A lysine near the C-terminus of the target, a LuxR-family transcriptional regulator from Olsenella, projected from a helix toward CDR1 and CDR3 of the starting nanobody. All binding outcomes and structures described here came from computation, and none was measured.

Target sequence: MAGQSVLEGEVLERATTLGGSVVTGDESALAPLSQREREVVRLVSEGLDNSQIAARLFLSEGTVRNHISAILAKLALRNRTQIAVFYYKRCQ

Starting nanobody, the first baseline: EVQLVESGGGQVETGGSLRLSCQASGSISSFDIVAWFRQRPGKEREFVATIRISTGSTTYGSSVKGRFTISRDNAKSTVYLQMNSLKPEDTAVYYCYADSYDDNSWGQGTQVTVSS

The predicted pose of the binder on its target:
Amino acid sequence: MAGQSVLEGEVLERATTLGGSVVTGDESALAPLSQREREVVRLVSEGLDNSQIAARLFLSEGTVRNHISAILAKLALRNRTQIAVFYYKRCQ
Amino acid sequence: EVQLVESGGGQVETGGSLRLSCQASGSISSFDIVAWFRQRPGKEREFVATIRISTGSTTYGSSVKGRFTISRDNAKSTVYLQMNSLKPEDTAVYYCYADSYDDNSWGQGTQVTVSS
Repeated sequence: MAGQSVLEGEVLERATTLGGSVVTGDESALAPLSQREREVVRLVSEGLDNSQIAARLFLSEGTVRNHISAILAKLALRNRTQIAVFYYKRCQ
Repeated sequence: EVQLVESGGGQVETGGSLRLSCQASGSISSFDIVAWFRQRPGKEREFVATIRISTGSTTYGSSVKGRFTISRDNAKSTVYLQMNSLKPEDTAVYYCYADSYDDNSWGQGTQVTVSS
């Protein structure tokens, strides 16, 4: 199943991302967050800045800042750097 | 109270390499993760790379994947960031971050300047 194996792997990767997010590891610690907020967490954790996140998600930078504020409040974190730390400690 | 000391920063030309070191004041075997972050001029501090000490598992930011490698040497209580194929946009202050189950620490940062 060379084509199936390759297609299965690629299809699984694509299917995993078709919902607008990539799920890796155990993301149960993100349960308080909306799907959009989880997407922002993942992109912050990839090292993207707000303009890059806004472009990726088709949002304004103001909207991205609002999501980050909500994430910080919901996860009881103090700053953007702690979002990435939280993600790698708890979700990976 | 773990203390972290970064070293290895400096000035390098585009395409060059540098290796950063983050030495801990005690054994790193008690840490959960060690990570590198950077702050580019005018930007917020952003994720670069992390290693989970217990497993050696690594993860990289999208802009550095394939060019940077994080590694550890438990005997020397040190975590490294090998930076290859450096670009001007990699110019930043690089910070080491370590997190144990009860505590966390930041280093003071080391400057990396990549000239064109």

Numbering ran sequentially along each chain, without an antibody scheme. The target lysine, K89, met binder residues D32, I33, D99 and S100. Its neighbour Y88 lay against the binder's F47, T50 and T59, while binder R52 hydrogen-bonded to the target backbone at Y88, K89 and Q92.

With R52T+S100H in the binder, the complex was predicted to be less stable than the baseline. The mutant could not be placed reliably on the target. Threonine was probably too short for R52's hydrogen bonds, but S100, whose backbone had bonded to target K89, changed too, so neither substitution could be blamed alone.

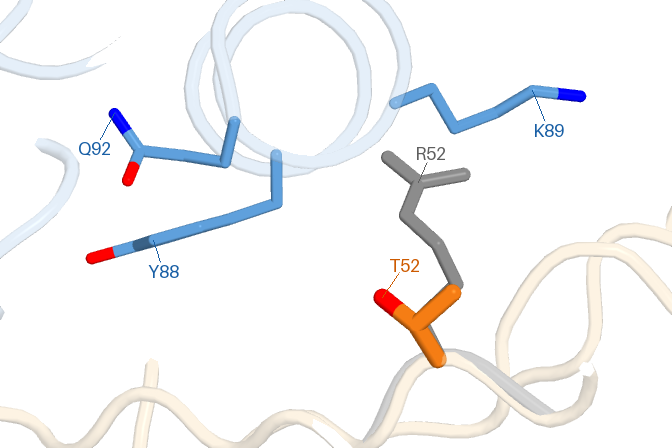
R52T overlaid on the earlier pose, with the old side chain gray, the new one orange, and target Y88, K89 and Q92 blue. The close-ups each come from a single predicted structure, whose polar contacts are dashed; the text counts only contacts that most of the models share.

The computed effect of D99L was reduced target engagement relative to the baseline. D99 had rested against target K89 and formed a salt bridge with it. Leucine offered similar size without the charge, which plausibly explained why no dependable binding mode emerged.

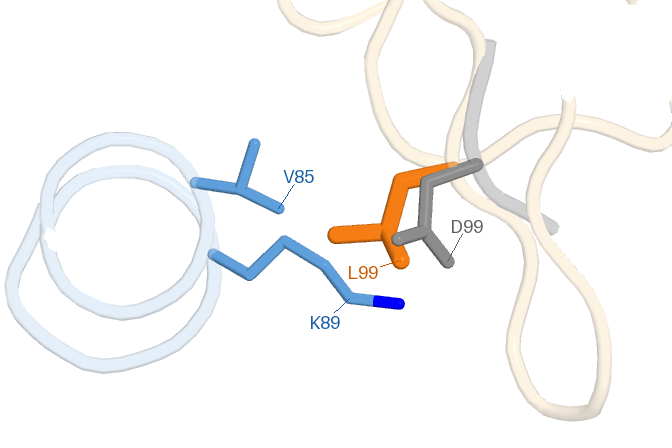
D99L overlaid on the earlier pose, beside target V85 and K89.

D32Q rendered the binder more potent in the prediction, and this mutant became the baseline. The aspartate's salt bridge to target K89 gave way to glutamine packing against that lysine. Binder E44 also lost its salt bridge to target R80, and binder S100 its hydrogen bond to K89. The longer side chain may have fitted better, though the contacts did not fully explain the gain.

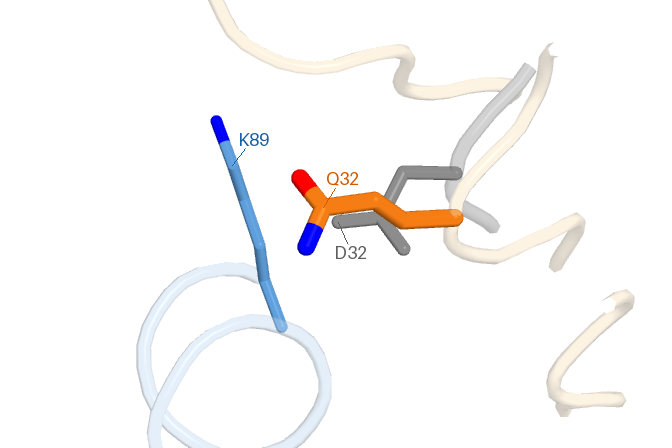
D32Q beside target K89.

After Q32W+D99Q, the binder was expected to bind far more loosely than the baseline. Both original residues had touched target K89, and the mutant had no clear placement. Removing the charge at 99 or adding a bulky ring at 32 could each have been responsible.

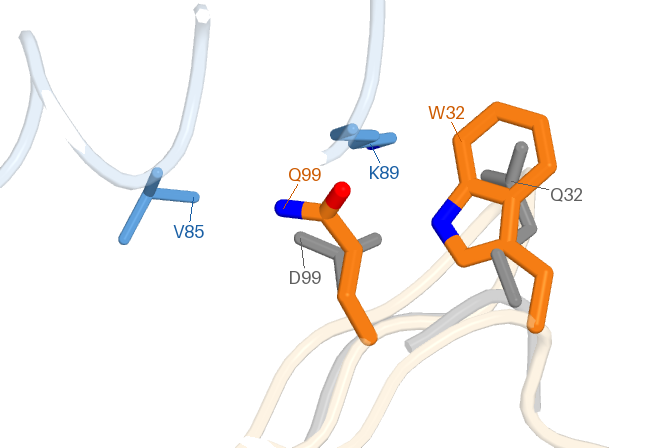
Q32W+D99Q overlaid on the earlier pose, near target V85 and K89.

Once the binder acquired R52M, the modelled complex was far less stable, and its geometry uncertain. In the baseline, R52 had hydrogen-bonded to the backbone of target Y88 and K89. Methionine kept much of the length but had no side-chain donor, suggesting that reach alone was insufficient.

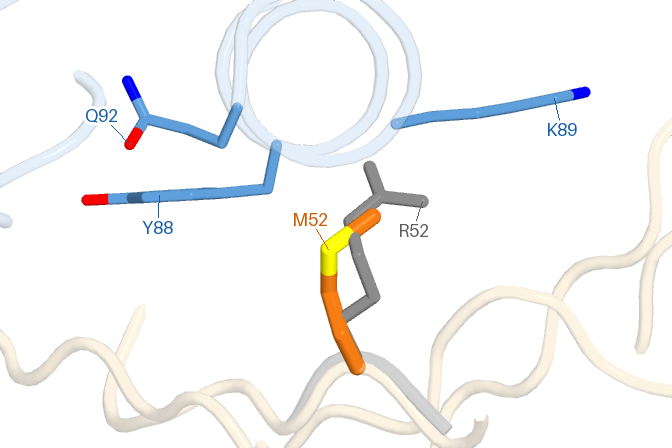
R52M overlaid on the earlier pose, with target Y88, K89 and Q92.

R52L sharply reduced predicted engagement relative to the baseline, leaving no trustworthy pose. Backbone carbonyls near the end of a helix often lack partners within it. Arginine could satisfy such groups on the target, whereas a nonpolar leucine presumably left them unpaired.

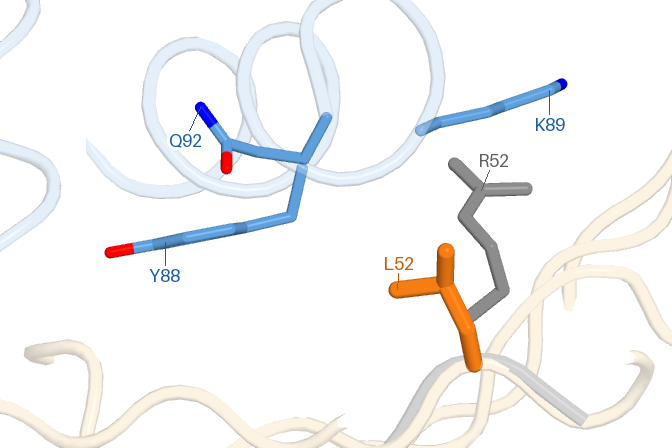
R52L overlaid on the earlier pose, near target Y88, K89 and Q92.

R52T+D99E made the binder far less potent than the baseline in the calculation, and its position went unresolved. Glutamate retained the charge that had paired with target K89, but threonine probably gave up the arginine's backbone bonds. Whether the longer acid was tolerable by itself remained open.

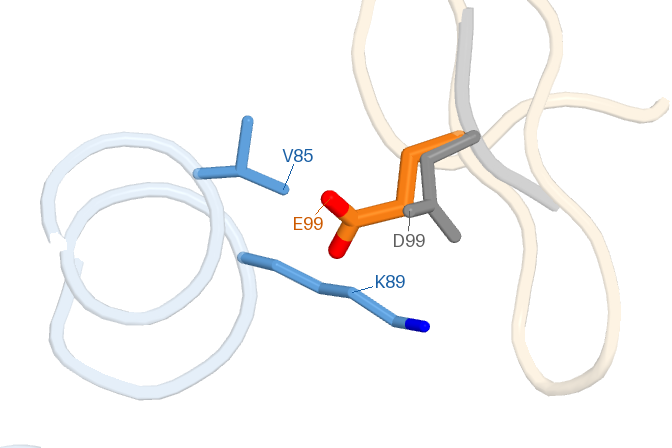
D99E overlaid on the earlier pose, beside target V85 and K89.

After R52P+Y97A, predicted binding was far looser than the baseline's, with no convincing arrangement of the chains. Proline removed the arginine's donors and constrained the binder backbone, while alanine removed the ring that had covered target V85. Their contributions could not be separated.

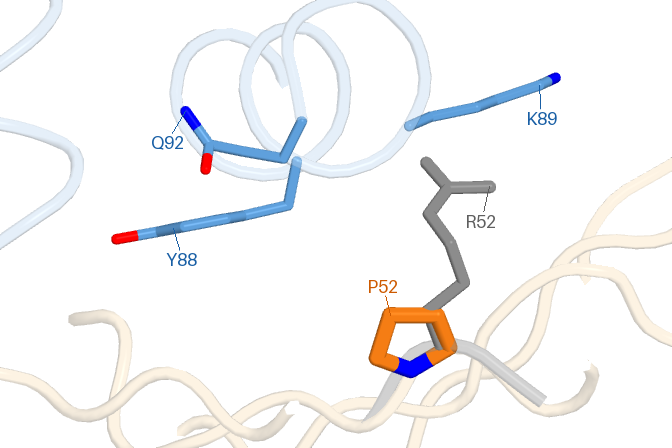
R52P overlaid on the earlier pose, with target Y88, K89 and Q92.

With D99A, the complex was computed to be far less stable than the baseline and had no settled orientation. Alanine lacked the carboxylate that had paired with target K89. Together with D99L, this suggested that the position needed the salt bridge, which neither a small nor a large hydrophobic group could replace.

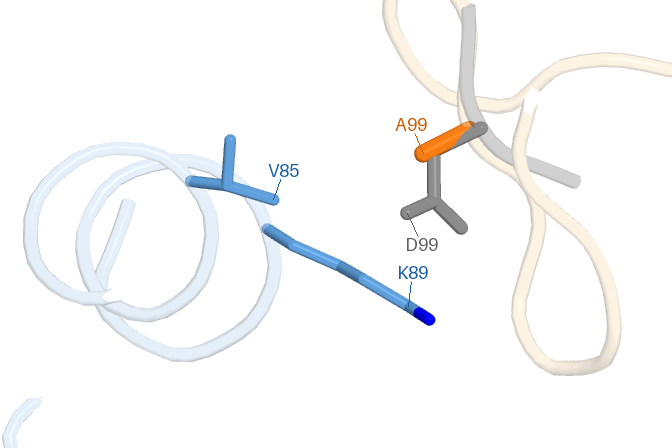
D99A overlaid on the earlier pose, near target V85 and K89.

The modelled effect of R52K was a large drop in engagement from the baseline. Although lysine preserved the positive charge, the mutant could not be positioned with confidence. The target backbone at Y88 and K89 therefore seemed to require arginine's broad, planar array of donors.

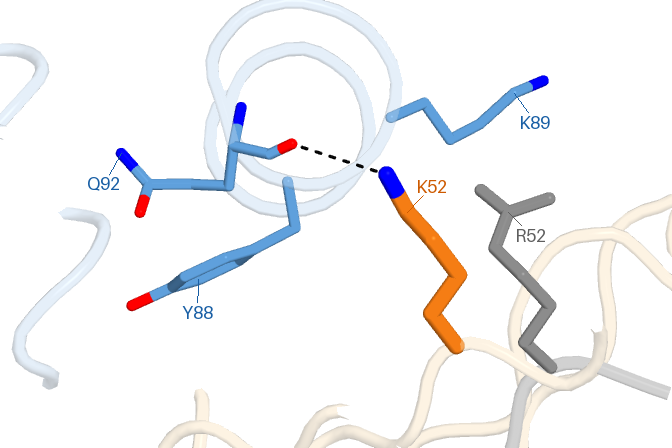
R52K with target Y88, K89 and Q92.

I33R+Y97V left the binder with far lower predicted potency than the baseline and no well-defined complex. I33 had nestled against target Y88 and K89, and Y97 against target V85. Arginine may have repelled the lysine, or valine may have left a gap where the ring had been.

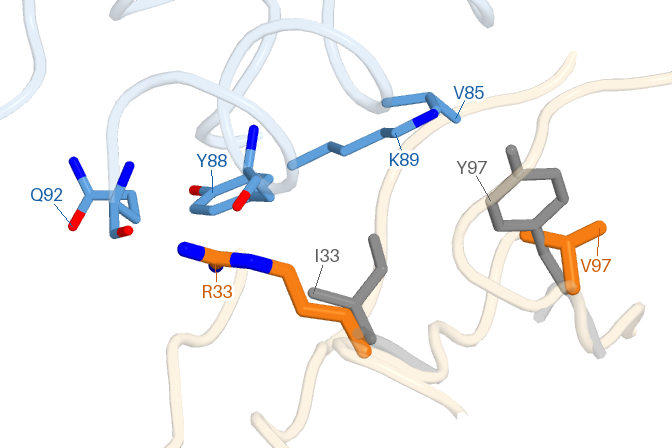
I33R+Y97V overlaid on the earlier pose, among target V85, Y88, K89 and Q92.

After T59I+D99R, the binder was expected to hold the target far more loosely than the baseline did, and its placement was unreliable. T59 had touched target Y88, and D99 had paired with target K89. The charge reversal at 99 was a plausible cause, and it obscured any effect of the isoleucine.

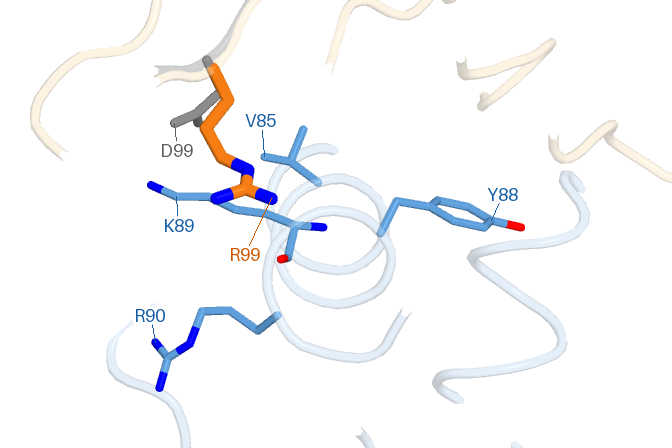
D99R overlaid on the earlier pose, with target V85, Y88, K89 and R90.

With I33M+D102S, the predicted complex was more stable, and both substitutions joined D32Q in the baseline. Methionine kept isoleucine's contacts with target Y88 and K89, while position 102 in CDR3 made no lasting contact before or after. Binder Q32 gained a hydrogen bond to the K89 backbone as R52 lost its own. A more flexible side chain at 33 may have let CDR1 settle, but neither substitution was tested alone.

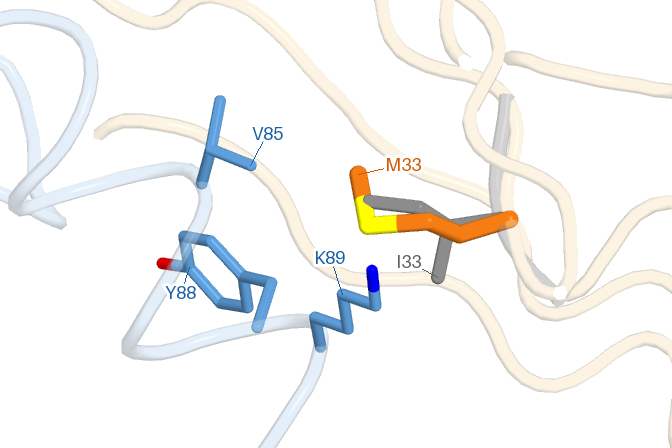
I33M beside target V85, Y88 and K89.

T59F greatly improved computed engagement and was carried into the baseline. Threonine at this CDR2 position had touched only target Y88, whereas phenylalanine also reached target Q92. Binder F47 gained contact with target A84 as well. The broad ring probably covered the tyrosine and the end of the helix more completely.

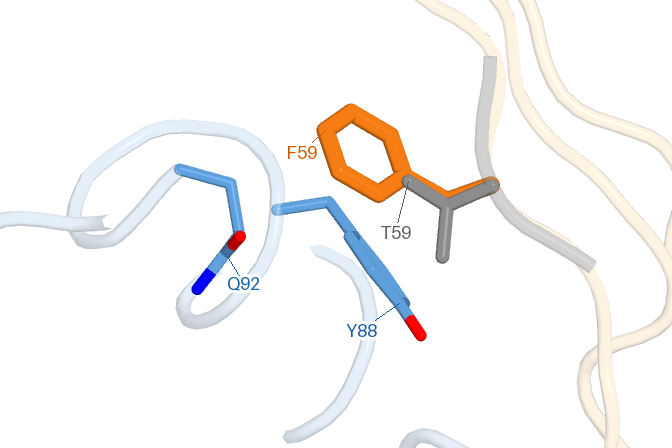
T59F beside target Y88 and Q92.

Q32E left the binder about equally potent in the prediction, so the baseline kept Q32. Glutamate preserved the packing against target K89 and added a salt bridge, to no evident benefit. Since the shorter aspartate had also formed that bridge, length appeared to matter more here than charge.

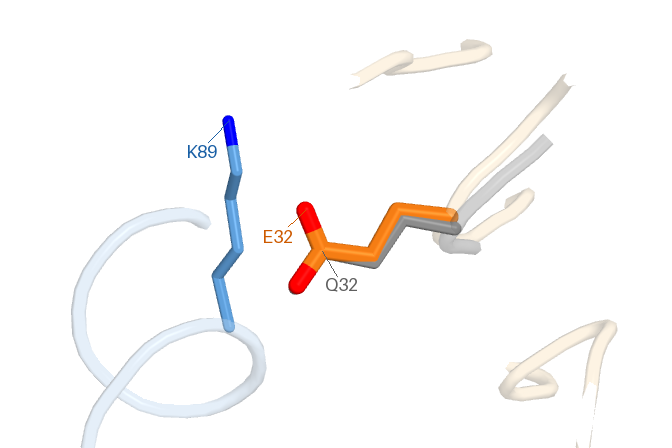
Q32E beside target K89.

After F59L, modelled binding was far looser than the baseline's, with no credible pose. Leucine was hydrophobic but presumably could not reproduce the flat ring's fit against target Y88 and Q92. The contacts did not explain why threonine had supported a defined complex when leucine did not.

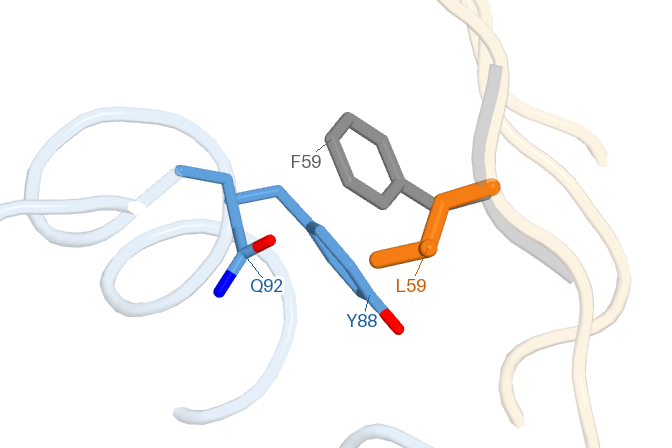
F59L with target Y88 and Q92.

When the binder acquired D99R alone, the complex was predicted to be far less stable than the baseline, and its arrangement was doubtful. A positive side chain replaced the salt-bridge partner of target K89, probably adding repulsion to the loss seen with leucine and alanine.

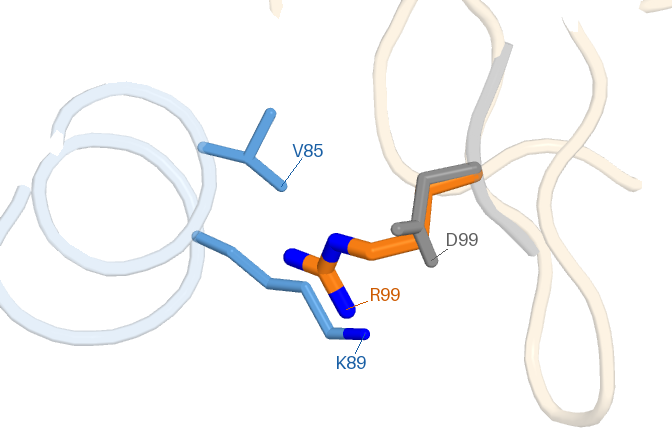
D99R overlaid on the earlier pose, beside target V85 and K89.

The computed effect of T50Y+F59Y was greatly reduced engagement relative to the baseline. Both CDR2 positions still touched target Y88, but 59 no longer reached target Q92. Binder M33 also lost target K89, and binder F47 lost target A84. Crowding around Y88 may have shifted the binder, though neither tyrosine could be singled out.

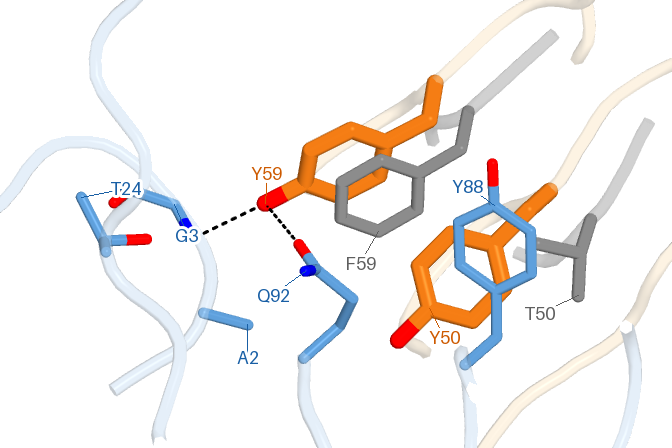
T50Y+F59Y with target Y88 and Q92, along with target A2, G3 and T24.

The best design overall carried D32Q+I33M+T59F+D102S and was predicted to bind far better than the start. Its interface was modelled with confidence, and in it R52 again bonded to the backbone of both target Y88 and K89.

Final sequence: EVQLVESGGGQVETGGSLRLSCQASGSISSFQMVAWFRQRPGKEREFVATIRISTGSTFYGSSVKGRFTISRDNAKSTVYLQMNSLKPEDTAVYYCYADSYSDNSWGQGTQVTVSS

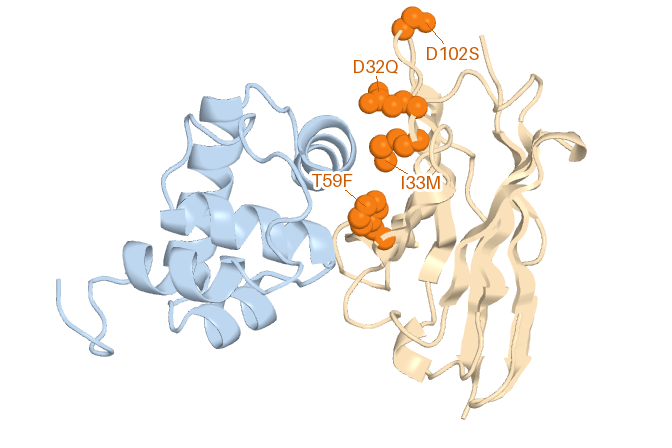
The whole final complex, with the target pale blue, the binder pale orange and the side chains that differ from the start as orange spheres.

The predictions favored a binder that enclosed target Y88 and K89. They called for arginine at binder position 52 to bond with the target backbone, aspartate at 99 to pair with the lysine, and phenylalanine at 59 to span Y88 and Q92. Glutamine or glutamate suited 32, and methionine suited 33, at least alongside D102S.

Around that core, the favored design kept binder T50 against target Y88 and binder Y97 against target V85. Its framework aromatics F37, F47 and W106 together covered target S45, T81, A84, V85 and Y88, while binder K43, E44 and S62 met target D49, R80 and E46, respectively. Those framework positions were never varied.

The predictions disfavored replacing R52, even with lysine, placing a nonpolar or positive residue at 99, and using leucine at 59. Tryptophan at 32, arginine at 33, smaller residues at 97 and tyrosines at 50 and 59 also warranted caution, although each was seen only in combination.